# Mutating an antibody Fv against a SnoaL-like domain-containing protein

The target is a SnoaL-like domain-containing protein from Gammaproteobacteria.

Target sequence: MAQDIEHLTAALAEFYAELAPADLERVDEFYAPDAHFRDPFNDVRGTPAIRAIYRHMFAQLDNPRFEVLHWACRDDWACILWRFRFSARRLAGGRPLEVEGMSRVRFDAAGRVAAHHDYWDPAAIYRHIPVLRGLLALLQRRLSATT

Starting Fv, numbered sequentially along each chain: VH: QVQLVQSGAEVKKPGSSVKVSCKASGYTFTDYYLHWVRQAPGQGLEWIGYIDPKTGNTEYNQKFKDKATITADESTNTAYMELSSLRSEDTAVYYCARFAPIPHYWGQGTLVTVSS VL: DIQMTQSPSTLSASVGDRVTITCSASSSLFSAHWYQQKPGKAPKLLIYTTSYLQSGVPARFSGSGSGTEFTLTISSLQPDDFATYYCHQNKSGRATFGQGTKVEVK

Predicted starting complex, target first:
């Protein structure tokens, strides 16, 4: 029996908003065993690989956390808008950083995430790497429609 | 349809043990944590712990770590909670519950009475 | 573990009254959940994720709050609403409950 898409989306939003290292084993409560996960750096299948992505995040970043801003759902799809906050010693002198992004998810008939695609701008990271910062500034001047 | 059906009421003597069962149906048993919650007569709800049926991993409220043992049997879709060294203070209704995706699913409760 | 403190512990009210129950968390939460429980029965989910009504729950029930403060409101108390109410959080799988608020006939 298909579950209520609003229940599923609210639960997933709560999972993200409160995600901590102890929650990595709970990925199975939300994701299908063969779920497809994609973001700017990763394209994987299966809950072991999804868990590894989150474990890597907690290992590389200081105090990584999501703030859920909004969500919407329809049929078997949901979109969750979020702000991701973190710091890292090798970026921006360790100052707190944030990236806005969106997760597009599709639920299967059993109510588990079968597909998960994170959309966010990786330039938010690259602009804090000296060589890339200069190149990105040049490109932005060339590509911007205003001053 | 998700159902959690618990074993019947138990009357036990102090010092003995009891094993309460919770049979799950209507969903994939190994995909969800199963929680145990107690309610002493006239008291509020207290979380005991959970089990991940897929791995057998458990977490406990510190208060109950030396009292309760939670297990699961995948072949029968059944979780168990064993209470050891029973005392009169262990008299309570014990619930199993599934809190995901939202905390809606509860067993009917099992009354355990400890008296001499 | 996150402590949930409800207020009041007991509330005397009449049919038609507006009832407000508060729940305070010892640290910040994304959301809290609310249950109704009648004697001899399992808790019944009323409100999930702070403000969403569970299916079949009358519109007179509402929830609000954020951070550490959460509120359950019954806009016009009905005879069926005399019961005990609990707030609940499940962050990281480690659940805790408020101590309960008994709503009884005045």
């Amino acid at each position: 029996m298909a579950q209520d898409i609003e229940h599923l989306t609210a639960a997933l939003a709560e999972f993200y908003a409160e995600l901590a290292p102890a929650d990595l084993e709970r990925v199975d409560e939300f994701y299908a065993p063969d779920a497809h996960f994609r973001d700017p750096f990763n394209d994987v299948r299966g809950t072991p690989a999804i868990r590894a992505i989150y474990r890597h995040m907690f290992a590389q970043l200081d105090n990584p956390r999501f703030e859920v801003l909004h969500w919407a759902c329809r049929d078997d799809w949901a979109c969750i808008l979020w702000r991701f906050r973190f710091s890292a010693r090798r970026l921006a002198g360790g100052r707190p950083l944030e990236v806005e992004g969106m997760s597009r998810v599709r639920f299967d008939a059993a109510g588990r995430v079968a597909a998960h695609h994170d959309y966010w701008d990786p330039a938010a990271i690259y602009r804090h790497i000296p060589v890339l910062r200069g190149l990105l500034a040049l490109l932005q001047r060339r590509l911007s429609a205003t001053t | 349809q998700v159902q959690l059906v618990q074993s019947g009421a138990e009357v036990k003597k102090p010092g003995s043990s009891v094993k309460v069962s919770c049979k799950a149906s209507g969903y994939t048993f190994t995909d969800y944590y199963l929680h145990w919650v107690r309610q002493a007569p006239g008291q509020g709800l207290e979380w005991i712990g959970y089990i991940d049926p897929k791995t057998g991993n458990t977490e406990y409220n510190q208060k109950f770590k030396d009292k309760a043992t939670i297990t699961a049997d995948e072949s029968t879709n059944t979780a168990y909670m064993e209470l050891s060294s029973l005392r009169s203070e262990d008299t309570a209704v014990y619930y199993c519950a599934r809190f995901a995706p939202i905390p809606h699913y509860w067993g009917q409760g099992t009354l355990v009475t400890v008296s001499s | 573990d996150i402590q949930m403190t409800q207020s009041p512990s007991t509330l005397s009210a009449s049919v038609g009254d507006r009832v407000t129950i508060t729940c305070s968390a010892s640290s910040s939460l994304f959301s809290a959940h609310w249950y109704q429980q009648k004697p001899g029965k399992a808790p019944k989910l009323l409100i999930y994720t702070t403000s969403y009504l569970q299916s079949g729950v009358p519109a007179r029930f509402s929830g609000s709050g954020s951070g550490t403060e959460f509120t359950l409101t019954i806009s016009s108390l009905q005879p069926d609403d005399f019961a005990t109410y609990y707030c609940h959080q499940n962050k990281s799988g480690r659940a805790t409950f408020g101590q309960g608020t008994k709503v009884e006939v005045k």

All structures and binding outcomes described here were computed, and none was measured in an assay.

## The CDR-L3 and CDR-L1 contacts

In step 1, VL S92T brought a large drop in predicted affinity relative to the starting design, which served as the reference. VL S92, in CDR-L3, had formed a hydrogen bond with target D23, whereas the mutant could not be placed reliably on the target. Threonine keeps the hydroxyl but adds a methyl group, so the site may have little room for a branched side chain.

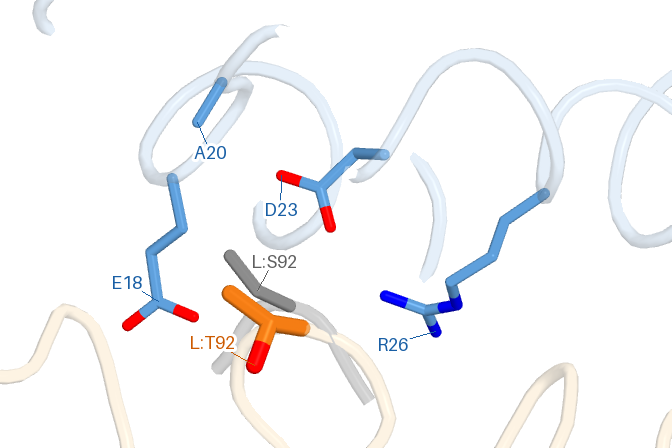
VL S92T near target E18, A20, D23 and R26, with the old side chain in gray, the new one in orange and target residues in blue. These views use one predicted model apiece and draw its polar contacts as dashes; the discussion ignores those that don't recur across predictions.

Step 2 combined VH D31N with VL S92P and was predicted to be strongly unfavorable for binding. VH D31, in CDR-H1, had made a salt bridge with target R112, which neutral asparagine cannot do. Proline removed the hydroxyl that had bonded to target D23 and would also constrain the loop. No dependable complex emerged, and either mutation could have been responsible.

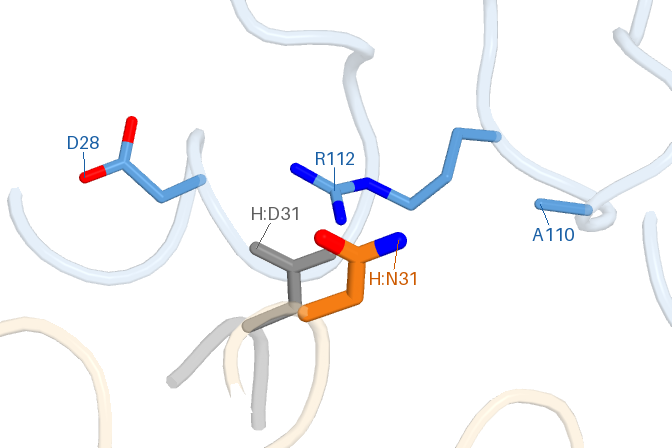
VH D31N with target D28, A110 and R112.

Following VL L29S and VL S31A in step 3, both in CDR-L1, the modelled complex showed severely impaired binding and no well-defined orientation. VL S31 had hydrogen-bonded to target E14 through a side chain that alanine leaves without a donor. VL L29 had only grazed target E18, although a leucine can also support a loop from within. The two effects could not be separated.

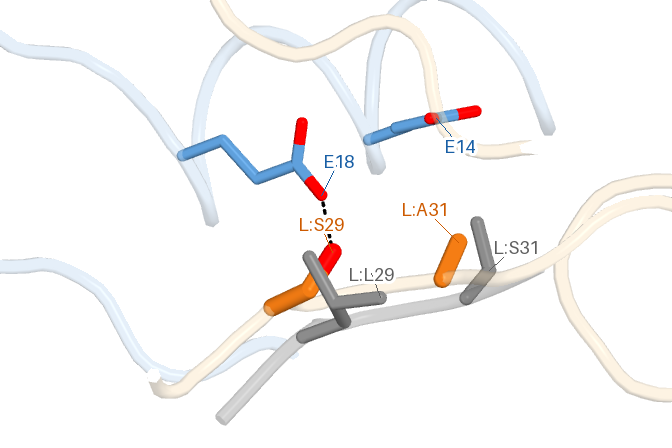
VL S31A and VL L29S with target E14 and E18.

## CDR-H3, CDR-L1 and the target helices

The call for VH I102M in step 4 was that predicted binding fell steeply. In CDR-H3, the isoleucine had rested against H7 on the target's first helix, but the mutant's position on the target was uncertain. Both side chains are hydrophobic, which suggests that the compact, branched shape of isoleucine suited the site better than a longer, flexible one.

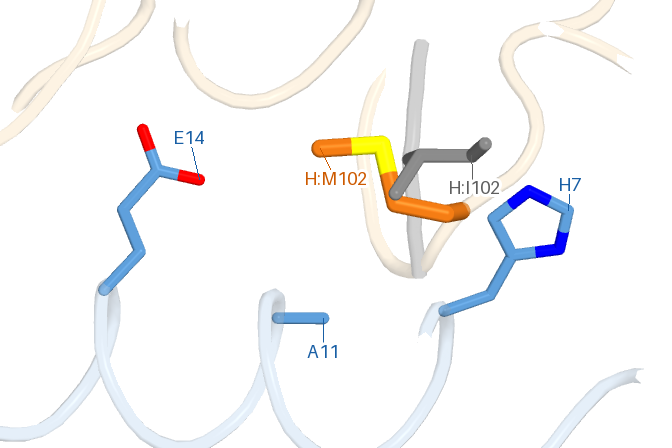
VH I102M with target H7, A11 and E14.

In step 5, the predicted grip of the variant carrying VL F30L and VL S92R loosened greatly. The ring of VL F30 in CDR-L1 had covered target A13, E14, A17, E18 and V68, while its backbone bonded to target E18. Leucine offers less surface, and arginine is far longer than the serine that had met target D23. With no trustworthy arrangement to inspect, neither mutation could be singled out.

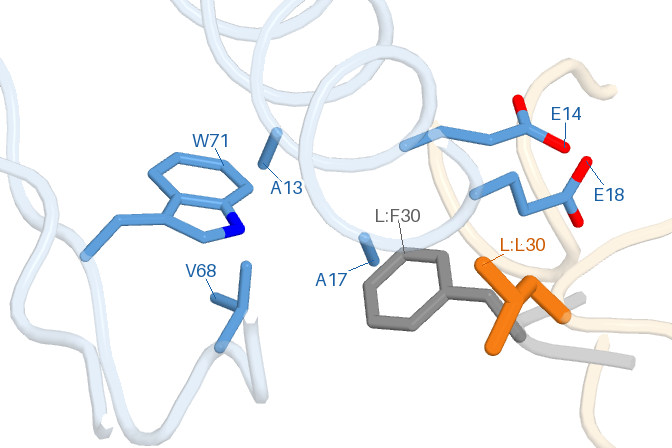
VL F30L with target A13, E14, A17, E18, V68 and W71.

VH A100W, applied in step 6, yielded a much looser binder in the prediction. The small CDR-H3 alanine had lain against target E29, and the tryptophan variant found no convincing fit. An indole ring probably needed more space than this close contact allowed.

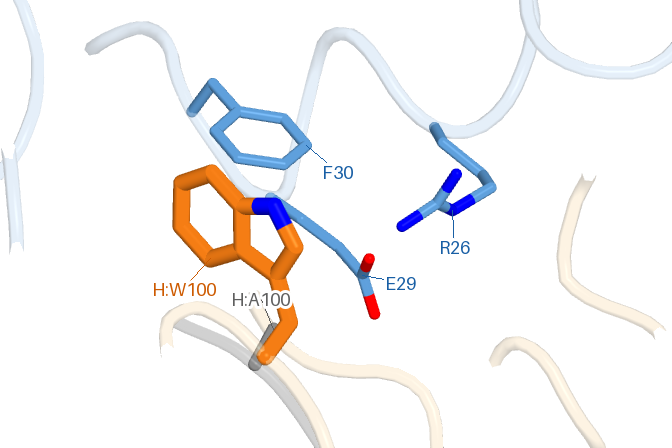
VH A100W, with the variant laid onto the earlier design's pose beside target R26, E29 and F30.

Step 7 paired VH Y32G with VL F30V, and predicted affinity went down. VH Y32, in CDR-H1, had packed against target E29, which glycine scarcely reached. VL V30 kept the backbone hydrogen bond to target E18 but lost the ring's broad packing, and the Fv shifted on the target. Reduced contact surface was a plausible cause, although the share of each mutation was unknown.

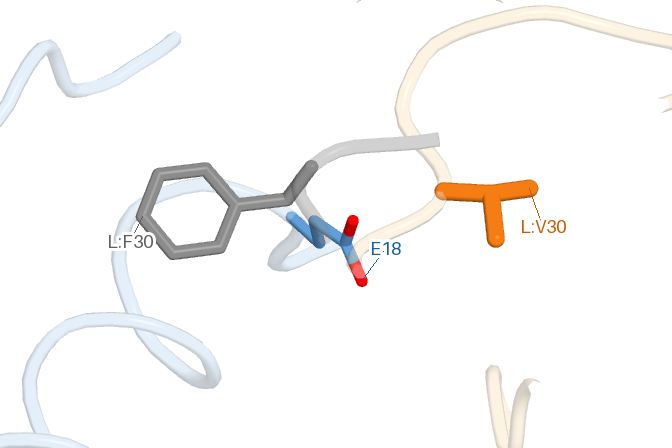
VL F30V beside target E18, with the old binder laid onto the new pose.

## CDR-L3, CDR-H1 and CDR-L2

In step 8, VL S92W was computed to be highly unfavorable for binding. A large aromatic group replaced the hydrogen-bonding partner of target D23, and the complex could no longer be modelled with confidence. Threonine and tryptophan had now each been tested alone, and both results pointed to a need for a very small polar residue. The proline and arginine variants were consistent with that reading.

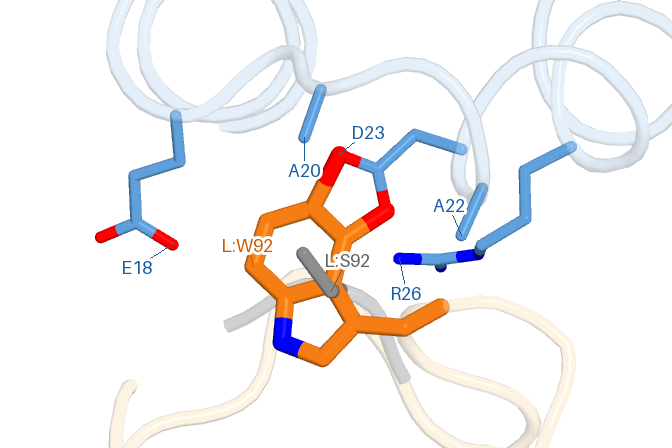
VL S92W with target E18, A20, A22, D23 and R26.

Following VH Y32F and VH P103E in step 9, the complex showed improved predicted binding, and this variant became the reference. VH F32 kept the packing on target E29 and added contact with target R112, whose flat guanidinium group can lie against an aromatic ring. Neither proline nor glutamate at VH 103, in CDR-H3, touched the target consistently.

Elsewhere, VH P101 moved from target L8 to target F30, and VL Q54 lost a hydrogen bond to target H7. Two like-charge pairs also appeared, VH D52 near target E25 and VH K54 near target R51. The added ring contact may have helped, but an indirect effect of VH E103 on the loop was also possible, so the gain belonged to the pair.

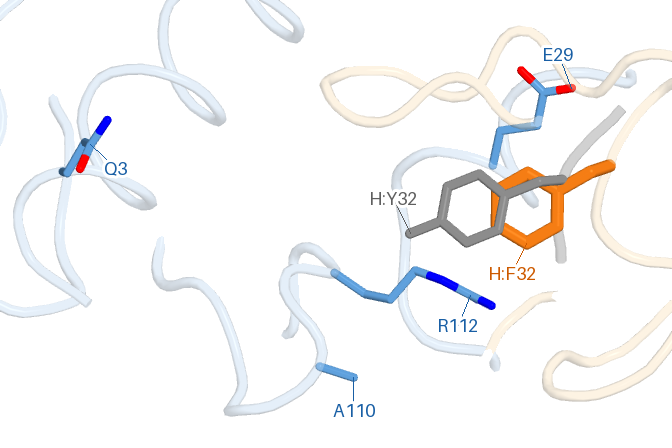
VH Y32F with target Q3, E29, A110 and R112.

For step 10, VL Y52D with VL S92D, the call was a sharp fall in predicted binding against the new reference. VL Y52, in CDR-L2, had packed on target E6, H7, A10 and W71. The mutant had no reliable placement, but its chemistry suggested two problems: the aromatic surface was gone, and the new carboxylates could be repelled by target E6 and D23.

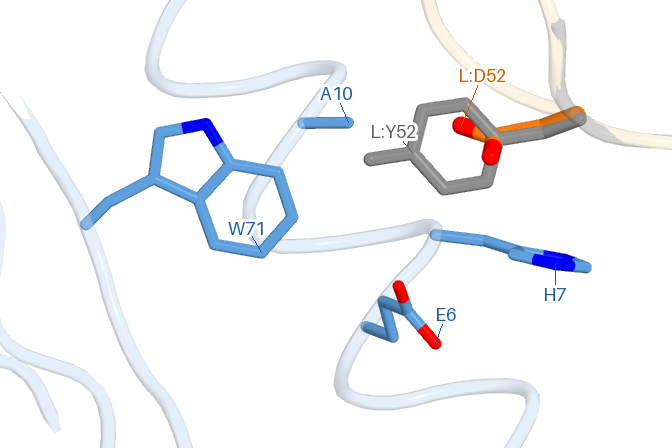
VL Y52D, with the variant laid onto the earlier design's pose beside target E6, H7, A10 and W71.

With VL K91F in step 11, the modelled grip on the target loosened drastically. This CDR-L3 lysine had packed against target E18, and the phenylalanine variant settled into no clear binding mode. A flexible, positive side chain probably suited this acidic neighborhood better than a rigid, neutral ring, even though no salt bridge had been evident.

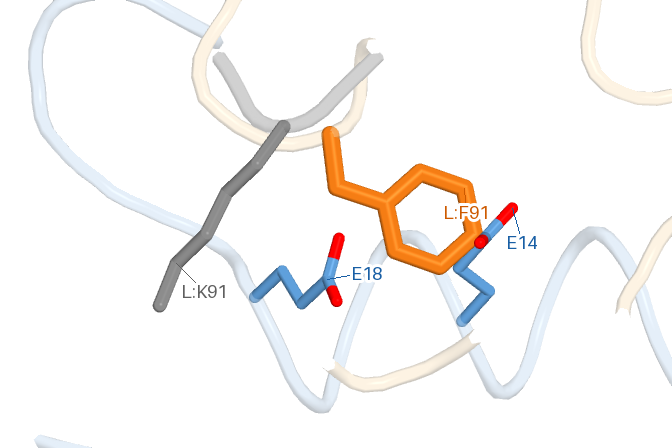
VL K91F, with the variant laid onto the earlier design's pose beside target E14 and E18.

Step 12, VL K91Y, yielded a far looser predicted binder. Tyrosine offered a hydroxyl that might have bonded to target E18, yet the orientation of the Fv was again unresolved. Both substitutions added a ring and removed a charge, so they could not distinguish crowding from lost electrostatic attraction.

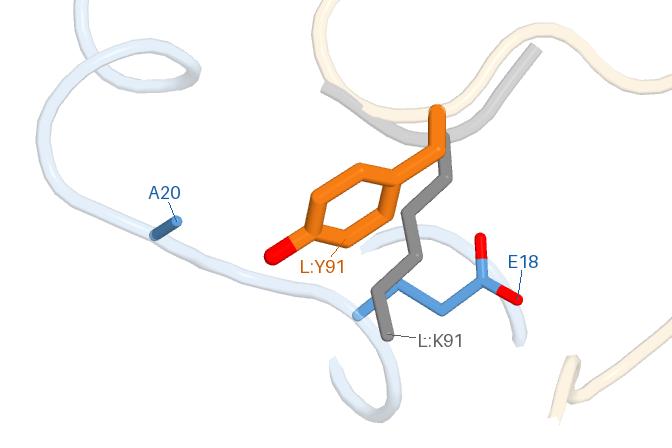
VL K91Y with target E18 and A20.

## The CDR-H2 region and the base of CDR-L2

Step 13 introduced VH Y33L and VL Y52W, and predicted affinity stayed about level, so the reference was unchanged. In CDR-H1, VH L33 preserved both the packing on target R26 and the backbone hydrogen bond to target E29. VL W52 covered the same target residues as the tyrosine: E6, H7, A10 and W71. In CDR-H2, VH D52 gained packing and VH N57 a hydrogen bond, both with target E25, without a net benefit. The mutated positions appeared to accept other large side chains, though opposing effects could have cancelled.

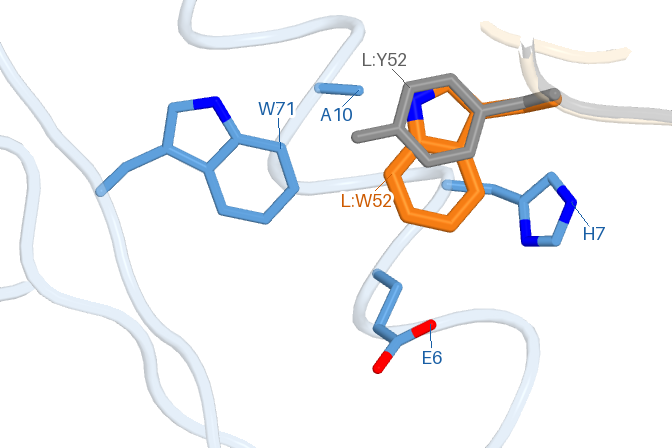
VL Y52W with target E6, H7, A10 and W71.

In step 14, VH D52N was predicted to be favorable for binding and was carried into the reference. The CDR-H2 aspartate had placed a negative charge close to target E25. Asparagine, nearly the same size but neutral, formed a hydrogen bond with that glutamate instead. VH N57 also bonded to target E25, and VH K54 was no longer close to target R51. Because the VH N57 bond had appeared in step 13 without a gain, replacing repulsion with a hydrogen bond at VH 52 was the likelier explanation.

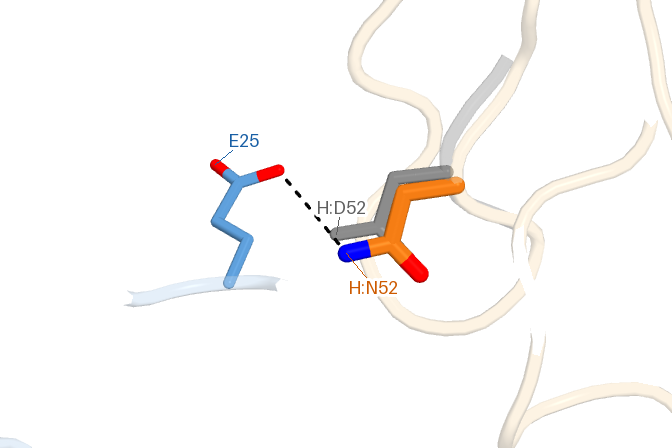
VH D52N with target E25.

Following VL Y48G in step 15, the complex showed improved binding in the model, and the mutation was kept. This framework tyrosine, just before CDR-L2, had packed on target A11 in the reference, whereas glycine only brushed target H7. The neighboring VL T49, however, gained a hydrogen bond to target H7. Removing the ring may have let the loop sit better against the helix, making that bond more valuable than the lost packing.

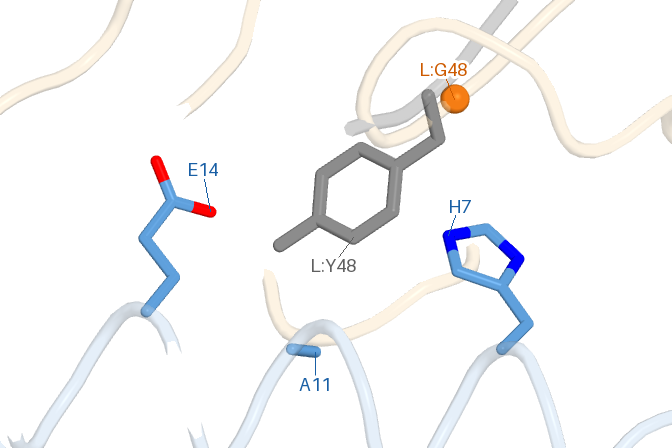
VL Y48G with target H7, A11 and E14.

## The assembled interface

The best design overall carried VH Y32F, VH P103E, VH D52N and VL Y48G. Its predicted binding was far better than that of the starting Fv, and its interface was modelled with confidence.

Final Fv: VH: QVQLVQSGAEVKKPGSSVKVSCKASGYTFTDFYLHWVRQAPGQGLEWIGYINPKTGNTEYNQKFKDKATITADESTNTAYMELSSLRSEDTAVYYCARFAPIEHYWGQGTLVTVSS VL: DIQMTQSPSTLSASVGDRVTITCSASSSLFSAHWYQQKPGKAPKLLIGTTSYLQSGVPARFSGSGSGTEFTLTISSLQPDDFATYYCHQNKSGRATFGQGTKVEVK

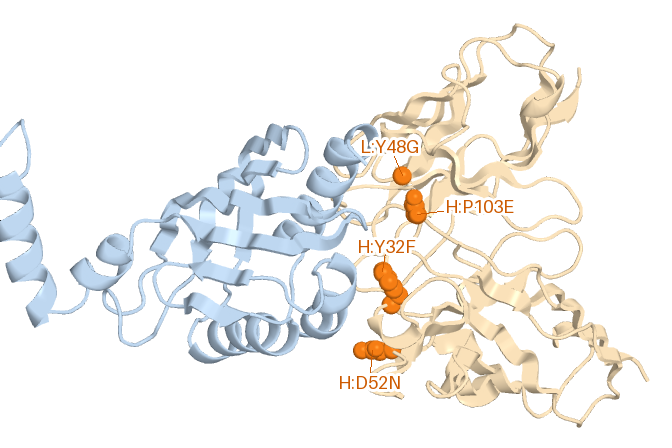
The whole final complex, with the target in pale blue, the binder in pale orange and side chains that differ from the start as orange spheres.

Against this largely helical, acidic surface, the predictions favored neutral hydrogen-bond donors: VH N52 and N57 for target E25, VL S31 for target E14 and VL S92 for target D23. VL T49 bonded to target H7, with glycine preferred to tyrosine beside it at VL 48. Charged residues had matching partners, with VH D31 at target R112, VH K54 at target D28 and VL K91 beside target E18.

The favored packing came from aromatic rings at VL 30, VL 52 and VH 32, although these positions were only changed alongside others. VH 33 appeared to accept tyrosine or leucine while keeping its backbone bond to target E29. In CDR-H3, alanine at VH 100 and isoleucine at VH 102 were each strongly preferred to the one alternative tried.

The predictions argued against enlarging VL S92 or VH A100, placing a ring at VL 91, or setting a carboxylate against target E25. Like charges remained between VH D31 and target D28, and between VH E103 and target D4, so such pairs were not always prohibitive. On the whole, the models favored preserving the closely fitted CDR-L3 and CDR-H3 contacts while refining charge and bulk around them.